Side-chain swaps in a minibinder against a carboxypeptidase-like regulatory domain

An arginine projects from a strand of the target, a carboxypeptidase-like regulatory domain-containing protein from Aeoliella straminimaris, between a nearby glutamine and a loop bearing leucine and tryptophan. The binder set against this site is a helical miniprotein of 93 residues. Nothing here is measured in a laboratory: every structure is computed, and each effect is judged from the predicted interface.

Target sequence: MNRPGFSRLAFSMAAALLLSGCSTSDPMAVVTGVVTVGTTPVGPCSVQFHPVGGGRPIATTTEGEGSYQIALPPGTYNVVVRPSVHLPEGWKEGDPVPDPPVAVPKDYTQATTTKLQVKVEQPQDFTKDLQM

Starting binder: SLEELEKKVDDLAQEIVERIKEKGASKEELEKIKKLIKEFARGLPPEIGKHVIVMANQTDSALELLWDLQIVFDMVGRTERALNLLKKIEKVV

Structure prediction before any mutation:
């Protein structure tokens, strides 16, 4: 029996999101960090990086301990966090959806109200924790 | 069909963008875009589509749903559709 498992789901979601955010010709910073509400990690969740001044948002996901990784060109980004949940094996539309383990304050779930921001000054890797 | 669904999305996104310029999307428009996103998600591989369905149900902002859909279009290789949707979104933000 194939395990639908955490690792296969996380791999598919993470790979797809990272590819949608990259232009192969631009210099990039790999940004890593942990997403928290207070001191509590938020995971799994979607993390969207909306460029200030317009342009294409770039997204990634966190794993269960709230860690994220994304490649970003230089720029300033408003950061949107959308909670997601681990859907049990065999979940079908109409089945109950588990509550997220950590509630995300609503203002951080919208690009127009979020106070989270990441500034990428140089195409140089760095760590940025995102605390709500 | 997929083409028909994408056209319905394009038309609804245009309606929502025009209304956001004036007052914001109605509850009816919000439910319409959620329904279309979920119809699109049902045509995706199940391990992707189930998460898109849950995400659509959890979002109460039409503008945020359009951004979510733009990201999904990018993820599944519908890049031209994603760019067209982004252009509509940028007219109101």

In the starting model, the binder's third helix lies along the target's Leu87 and Trp91, its fourth faces Gln48, His50 and Arg82, and its fifth meets the loop containing Gly55 and Arg56. Each candidate carries one swap and is compared with the baseline, the best design up to that point.

L86I, in the binder's fifth helix, gives a predicted loss. Leu86 rests against the target's Gly55 and Arg56, whereas isoleucine reaches only Arg56, and the binder's Glu64 and Trp67 also lose their packing against target Ala111. Branching closer to the backbone may fit this loop less well. The starting design remains the baseline.

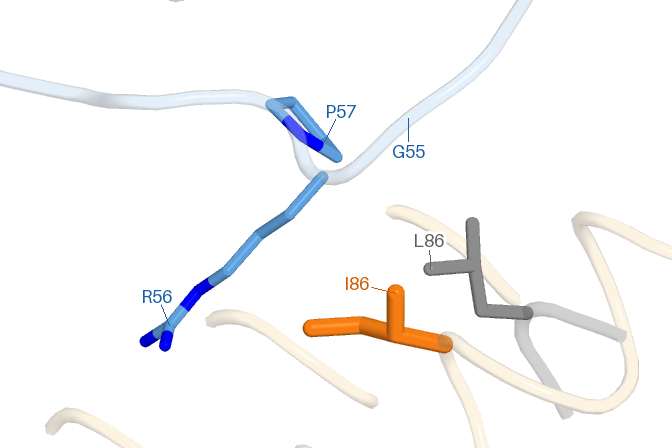
L86I beside target Gly55, Arg56 and Pro57, with the old side chain in gray, the new one in orange and target residues in blue. Each close-up shows one of several predicted models, with close polar atoms joined by dashes; only those that persist from model to model count as bonds in the text.

D68Y, in the fourth helix, is predicted to be damaging. Asp68 forms a hydrogen bond with the target's Gln48 and a salt bridge with Arg82, while tyrosine finds no lasting partner. New links from the binder's Lys38 to target Glu93 and from its Lys50 to the backbone of target Leu87 evidently do not compensate. Aspartate stays.

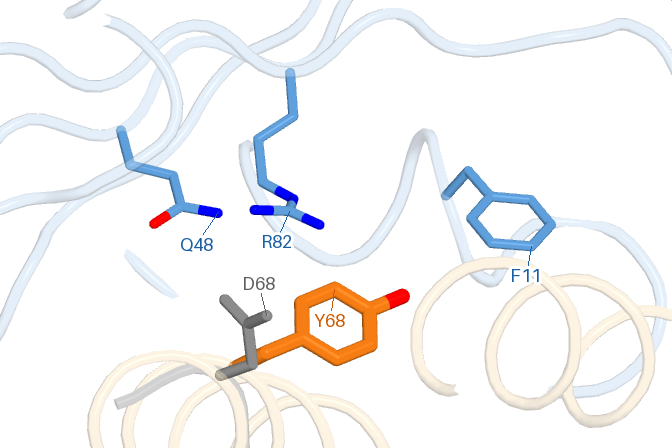
D68Y with target Phe11, Gln48 and Arg82.

For I53R, in the third helix, the prediction is a large loss. Ile53 lies against the target's Glu93, which might seem a natural partner for arginine, but the candidate cannot be placed on the target with confidence. Perhaps a compact nonpolar group suits this position better than a long, charged one. The swap is dropped.

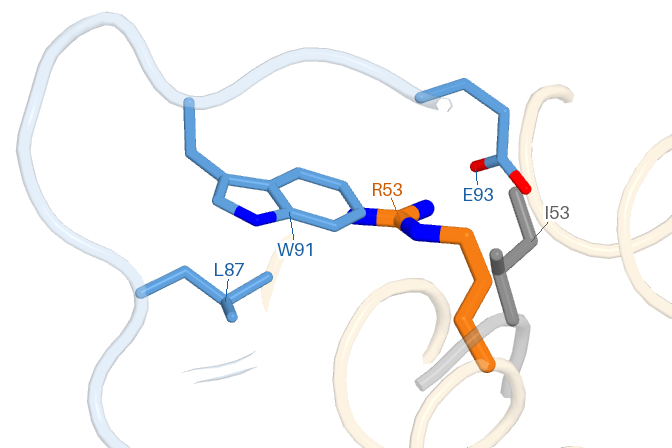
I53R with target Leu87, Trp91 and Glu93.

K50V, in the third helix, brings a predicted gain. Valine touches the target's Leu87 and Trp91, as lysine does, but the binder shifts its position. Its Pro46 now meets Trp91, its His51 leaves Leu87 for Ser46 and a hydrogen bond with Ser84, and its Arg42 and Ile53 both let go of target Glu93. A short, uncharged side chain plausibly sits more comfortably on this hydrophobic patch, although the rearrangement may also contribute. This candidate becomes the baseline.

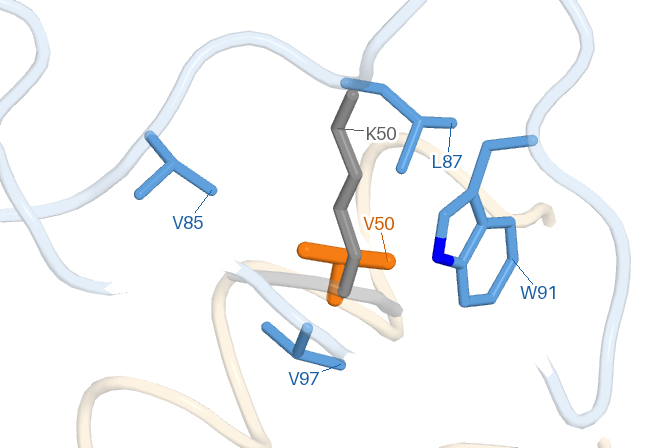
K50V with target Val85, Leu87, Trp91 and Val97, the old binder superimposed on the new pose.

M75Y, in the fourth helix, is predicted to be tolerated, with essentially no change. Met75 has no persistent contact with the target. Tyrosine reaches the target's Phe11, while the binder's Leu86 slips away from target Gly55. The added aromatic contact brings no net benefit, and the swap is not kept.

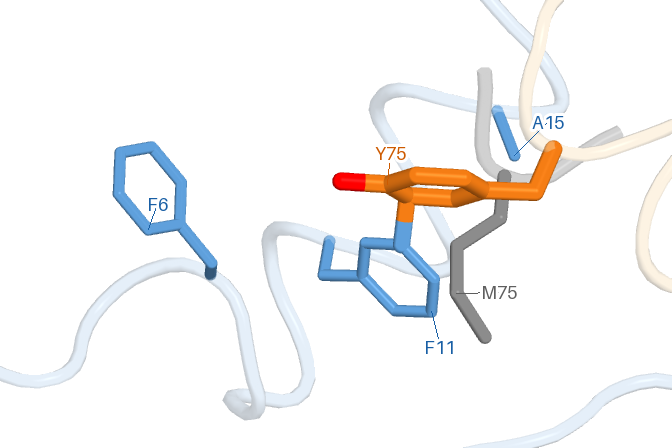
M75Y with target Phe6, Phe11 and Ala15.

L83I, in the fifth helix, comes out neutral in the prediction. Leu83 leans on the target's Arg56, and isoleucine only grazes it, which suggests that this contact contributes little. The baseline is unchanged.

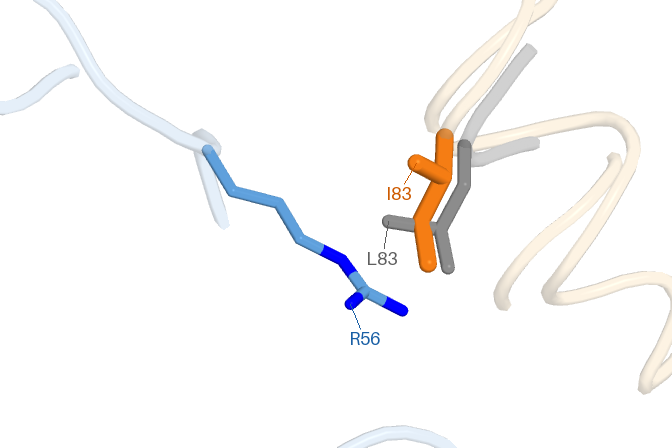
L83I with target Arg56.

D68F is predicted to be severely damaging. Phenylalanine can supply neither the hydrogen bond to the target's Gln48 nor the salt bridge to Arg82, and the model finds no reliable arrangement of the complex. As with tyrosine, a bulky, uncharged ring appears ill suited to these polar partners, so Asp68 is retained.

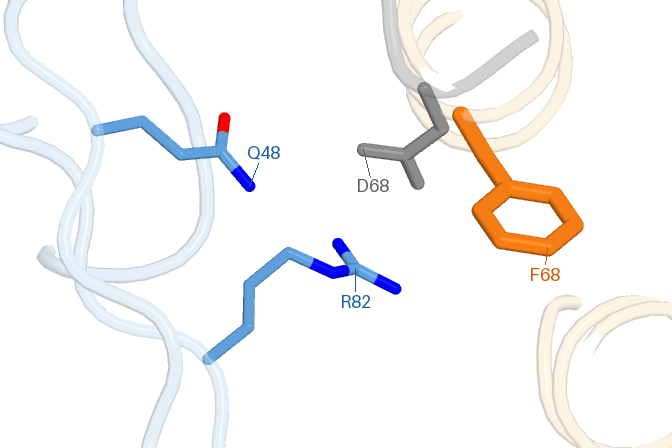
D68F with target Gln48 and Arg82.

A large predicted loss follows D74M, in the fourth helix. Asp74 touches the target's Leu17 and forms a salt bridge with Arg56, whereas the methionine candidate has no dependable placement. Methionine could in principle serve the leucine, so the missing charge is the likelier cause. The swap is discarded.

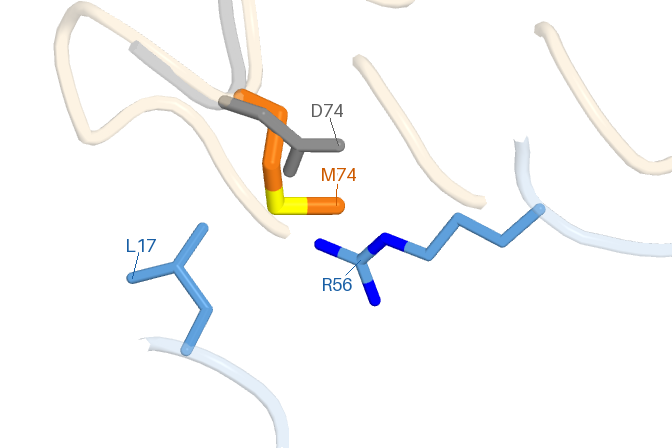
D74M with target Leu17 and Arg56, the variant superimposed on the earlier design's pose.

D68Y, now made on the baseline containing Val50, gives a large predicted loss. The aspartate's links to the target's Gln48 and Arg82 are again removed, and this time the binder's position becomes uncertain altogether. The same swap can thus cost different amounts in different backgrounds. Aspartate remains.

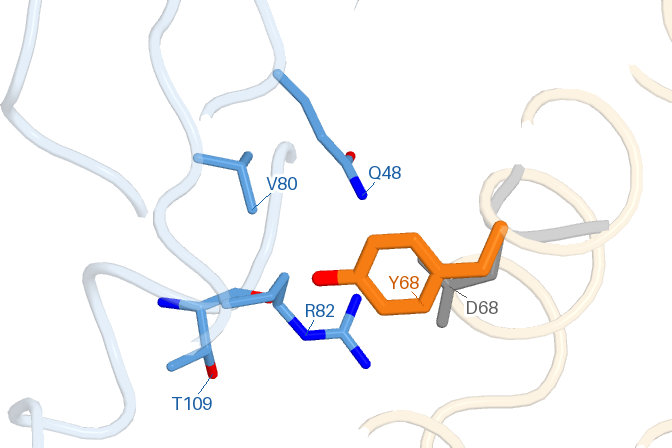
D68Y with target Gln48, Val80, Arg82 and Thr109, the variant superimposed on the earlier design's pose.

H51Q, in the third helix, is predicted to be advantageous. His51 touches the target's Ser46 and Ser84 and hydrogen-bonds to the latter, while glutamine bonds to the backbone of Val85 instead. The binder's Ile53 and Val54 gain nonpolar contacts with target Val97 and Val85, respectively. In exchange, its Met55 loses packing and a backbone hydrogen bond with target Arg82, and its Gln70 leaves target Pro57. The flexible amide may let the helix settle better against the hydrophobic loop. The new baseline carries both K50V and H51Q.

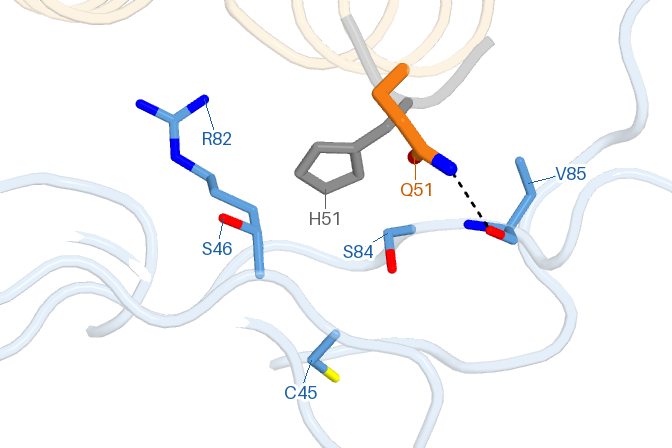
H51Q with target Cys45, Ser46, Arg82, Ser84 and Val85.

W67Y, in the fourth helix, produces a large predicted loss. Tyrosine keeps the tryptophan's partners, the target's His50 and Ala111, but the binder's Glu64 loses its hydrogen bonds to the backbone and side chain of target Thr112. The larger indole ring may hold the helix where the glutamate can reach that threonine. Trp67 is kept.

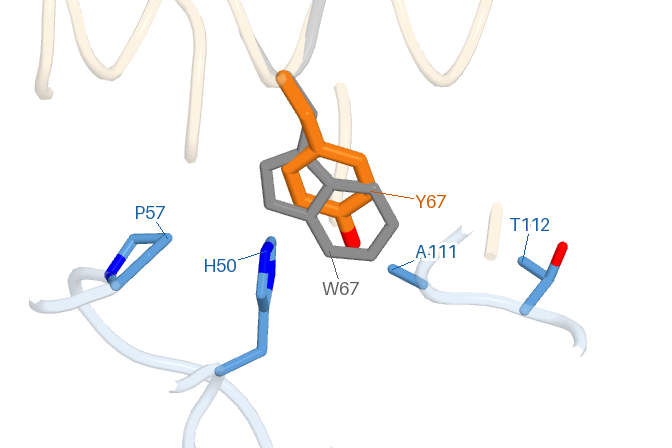
W67Y with target His50, Pro57, Ala111 and Thr112.

F40W, in the second helix, is predicted to be strongly damaging. Neither residue makes sustained contact with the target, so the effect is presumably indirect, perhaps from crowding within the binder. The binder's Trp67 trades target Ala111 for Pro57, its Glu64 loses the hydrogen bond to the side chain of target Thr112, and its Glu90 loses the one to the backbone of target Gly55. The baseline stands.

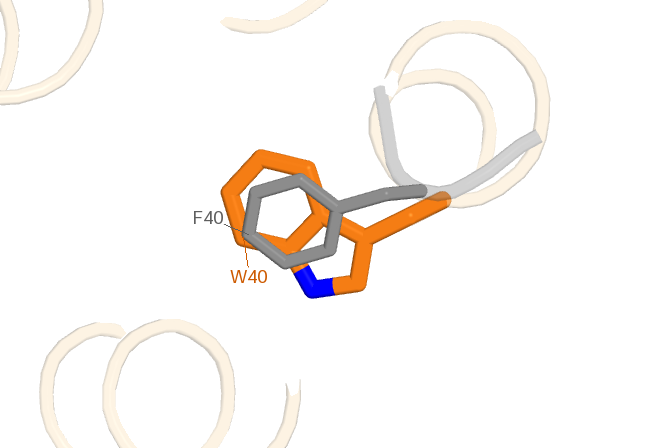
F40W, with no target residue close enough to be drawn.

With E64L, in the fourth helix, the predicted loss is large. Glu64 nestles against the target's Gln110 and Ala111 and hydrogen-bonds to the backbone of Ala111 and Thr112 and to the Thr112 hydroxyl. Leucine's side chain can make none of these bonds, which probably explains why no convincing complex emerges. The swap is set aside.

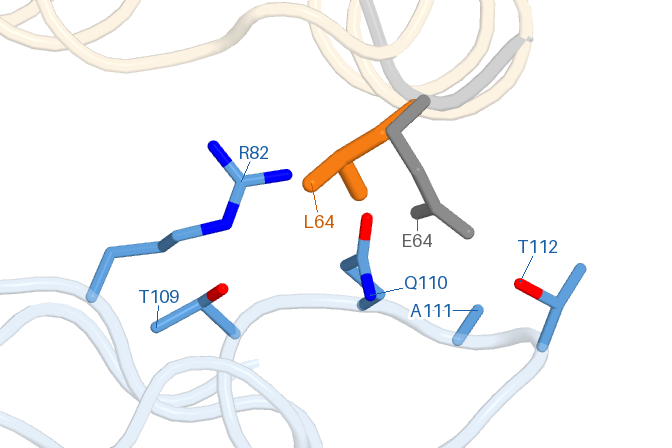
E64L with target Arg82, Thr109, Gln110, Ala111 and Thr112, the variant superimposed on the earlier design's pose.

E90K, in the fifth helix, is predicted to be highly damaging. Glu90 lies against the target's Gly54 and hydrogen-bonds to the backbone of Gly55, while lysine holds no stable contact. The binder's Glu64 also loses its Thr112 bonds and its packing against Ala111. New hydrogen bonds from the binder's Met55 backbone and Gln58 to target Arg82, and a contact between its Trp67 and target Pro57, do not make up the difference. A positive charge probably suits this arginine-bearing loop poorly, and glutamate stays.

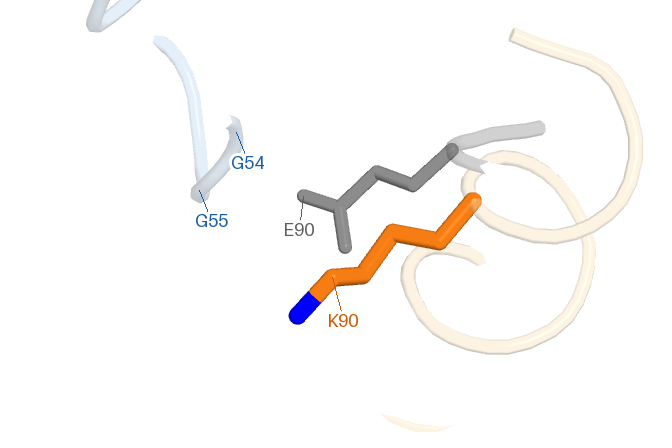
E90K with target Gly54 and Gly55.

E90Q gives a predicted loss, smaller than that with lysine. Glutamine merely brushes the target's Gly54 and Gly55, without the backbone hydrogen bond. Again the binder's Met55 and Gln58 bond to target Arg82 while its Glu64 loses its bonds to Thr112, and here its Gln70 meets target Pro57. Since glutamine nearly matches glutamate in shape, the negative charge seems to be what matters. This swap is not adopted.

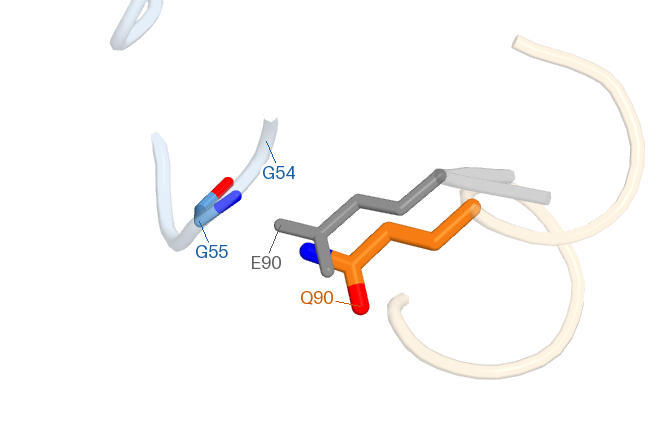
E90Q with target Gly54 and Gly55, the old binder superimposed on the new pose.

M55P, in the third helix, results in a large predicted loss. The binder's Met55 has only a glancing contact with the target's Arg82, yet the proline candidate cannot be positioned reliably. Proline lacks the amide hydrogen needed for helical bonding and likely distorts the helix that carries Val50, Gln51 and Val54. Methionine is retained.

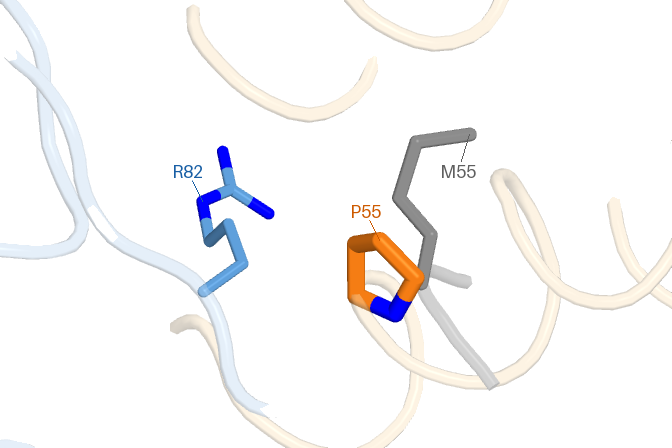
M55P with target Arg82, the variant superimposed on the earlier design's pose.

D68F, repeated on the baseline containing Val50 and Gln51, is predicted to be severely damaging. Without the aspartate's bonds to the target's Gln48 and Arg82, the model again settles on no credible complex. Gln51 evidently cannot offset their absence, and the baseline holds.

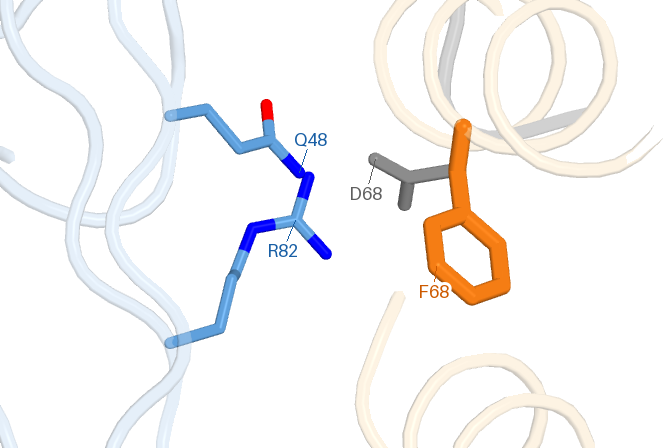
D68F with target Gln48 and Arg82, the variant superimposed on the earlier design's pose.

The best design overall carries K50V and H51Q. It shows a large predicted gain over the start, and its interface is modelled with confidence.

Final binder: SLEELEKKVDDLAQEIVERIKEKGASKEELEKIKKLIKEFARGLPPEIGVQVIVMANQTDSALELLWDLQIVFDMVGRTERALNLLKKIEKVV

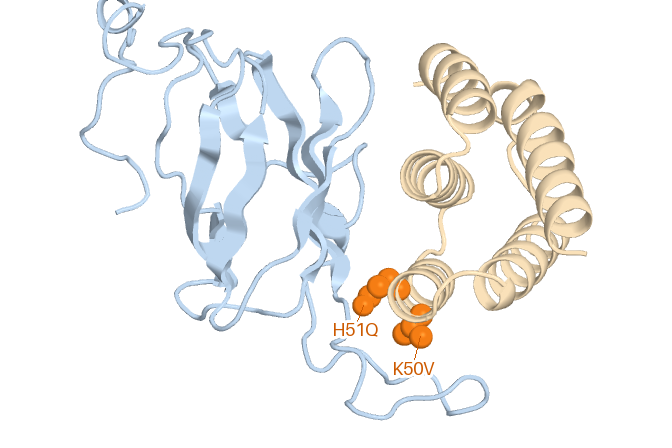
The whole final complex, with the target in pale blue, the binder in pale orange and the side chains that differ from the start as orange spheres.

Against this target, the predictions favor acidic side chains at key points on the binder's fourth and fifth helices: Asp68 for the target's Gln48 and Arg82, Asp74 for Arg56, Glu64 for Ala111 and Thr112, and Glu90 for the Gly55 backbone. Among these, the large ring of the binder's Trp67 is preferred over tyrosine against target His50 and Ala111, and its Leu86 over isoleucine against Gly55 and Arg56.

Along the third helix, the predictions favor compact nonpolar residues facing the target's hydrophobic loop, with the binder's Val50 against Leu87 and Trp91, Ile53 against Val97, and Val54 against Val85 and Pro100. Glutamine at binder position 51 adds a hydrogen bond to the Val85 backbone. The binder's Pro46, Gln58, Thr59 and Ile71 also meet the target but are untested, and the swaps at positions 75 and 83 make little difference. The predictions argue against removing or reversing the interface's acidic charges, placing an aromatic ring at 68 or arginine at 53, enlarging Phe40, and putting proline at 55.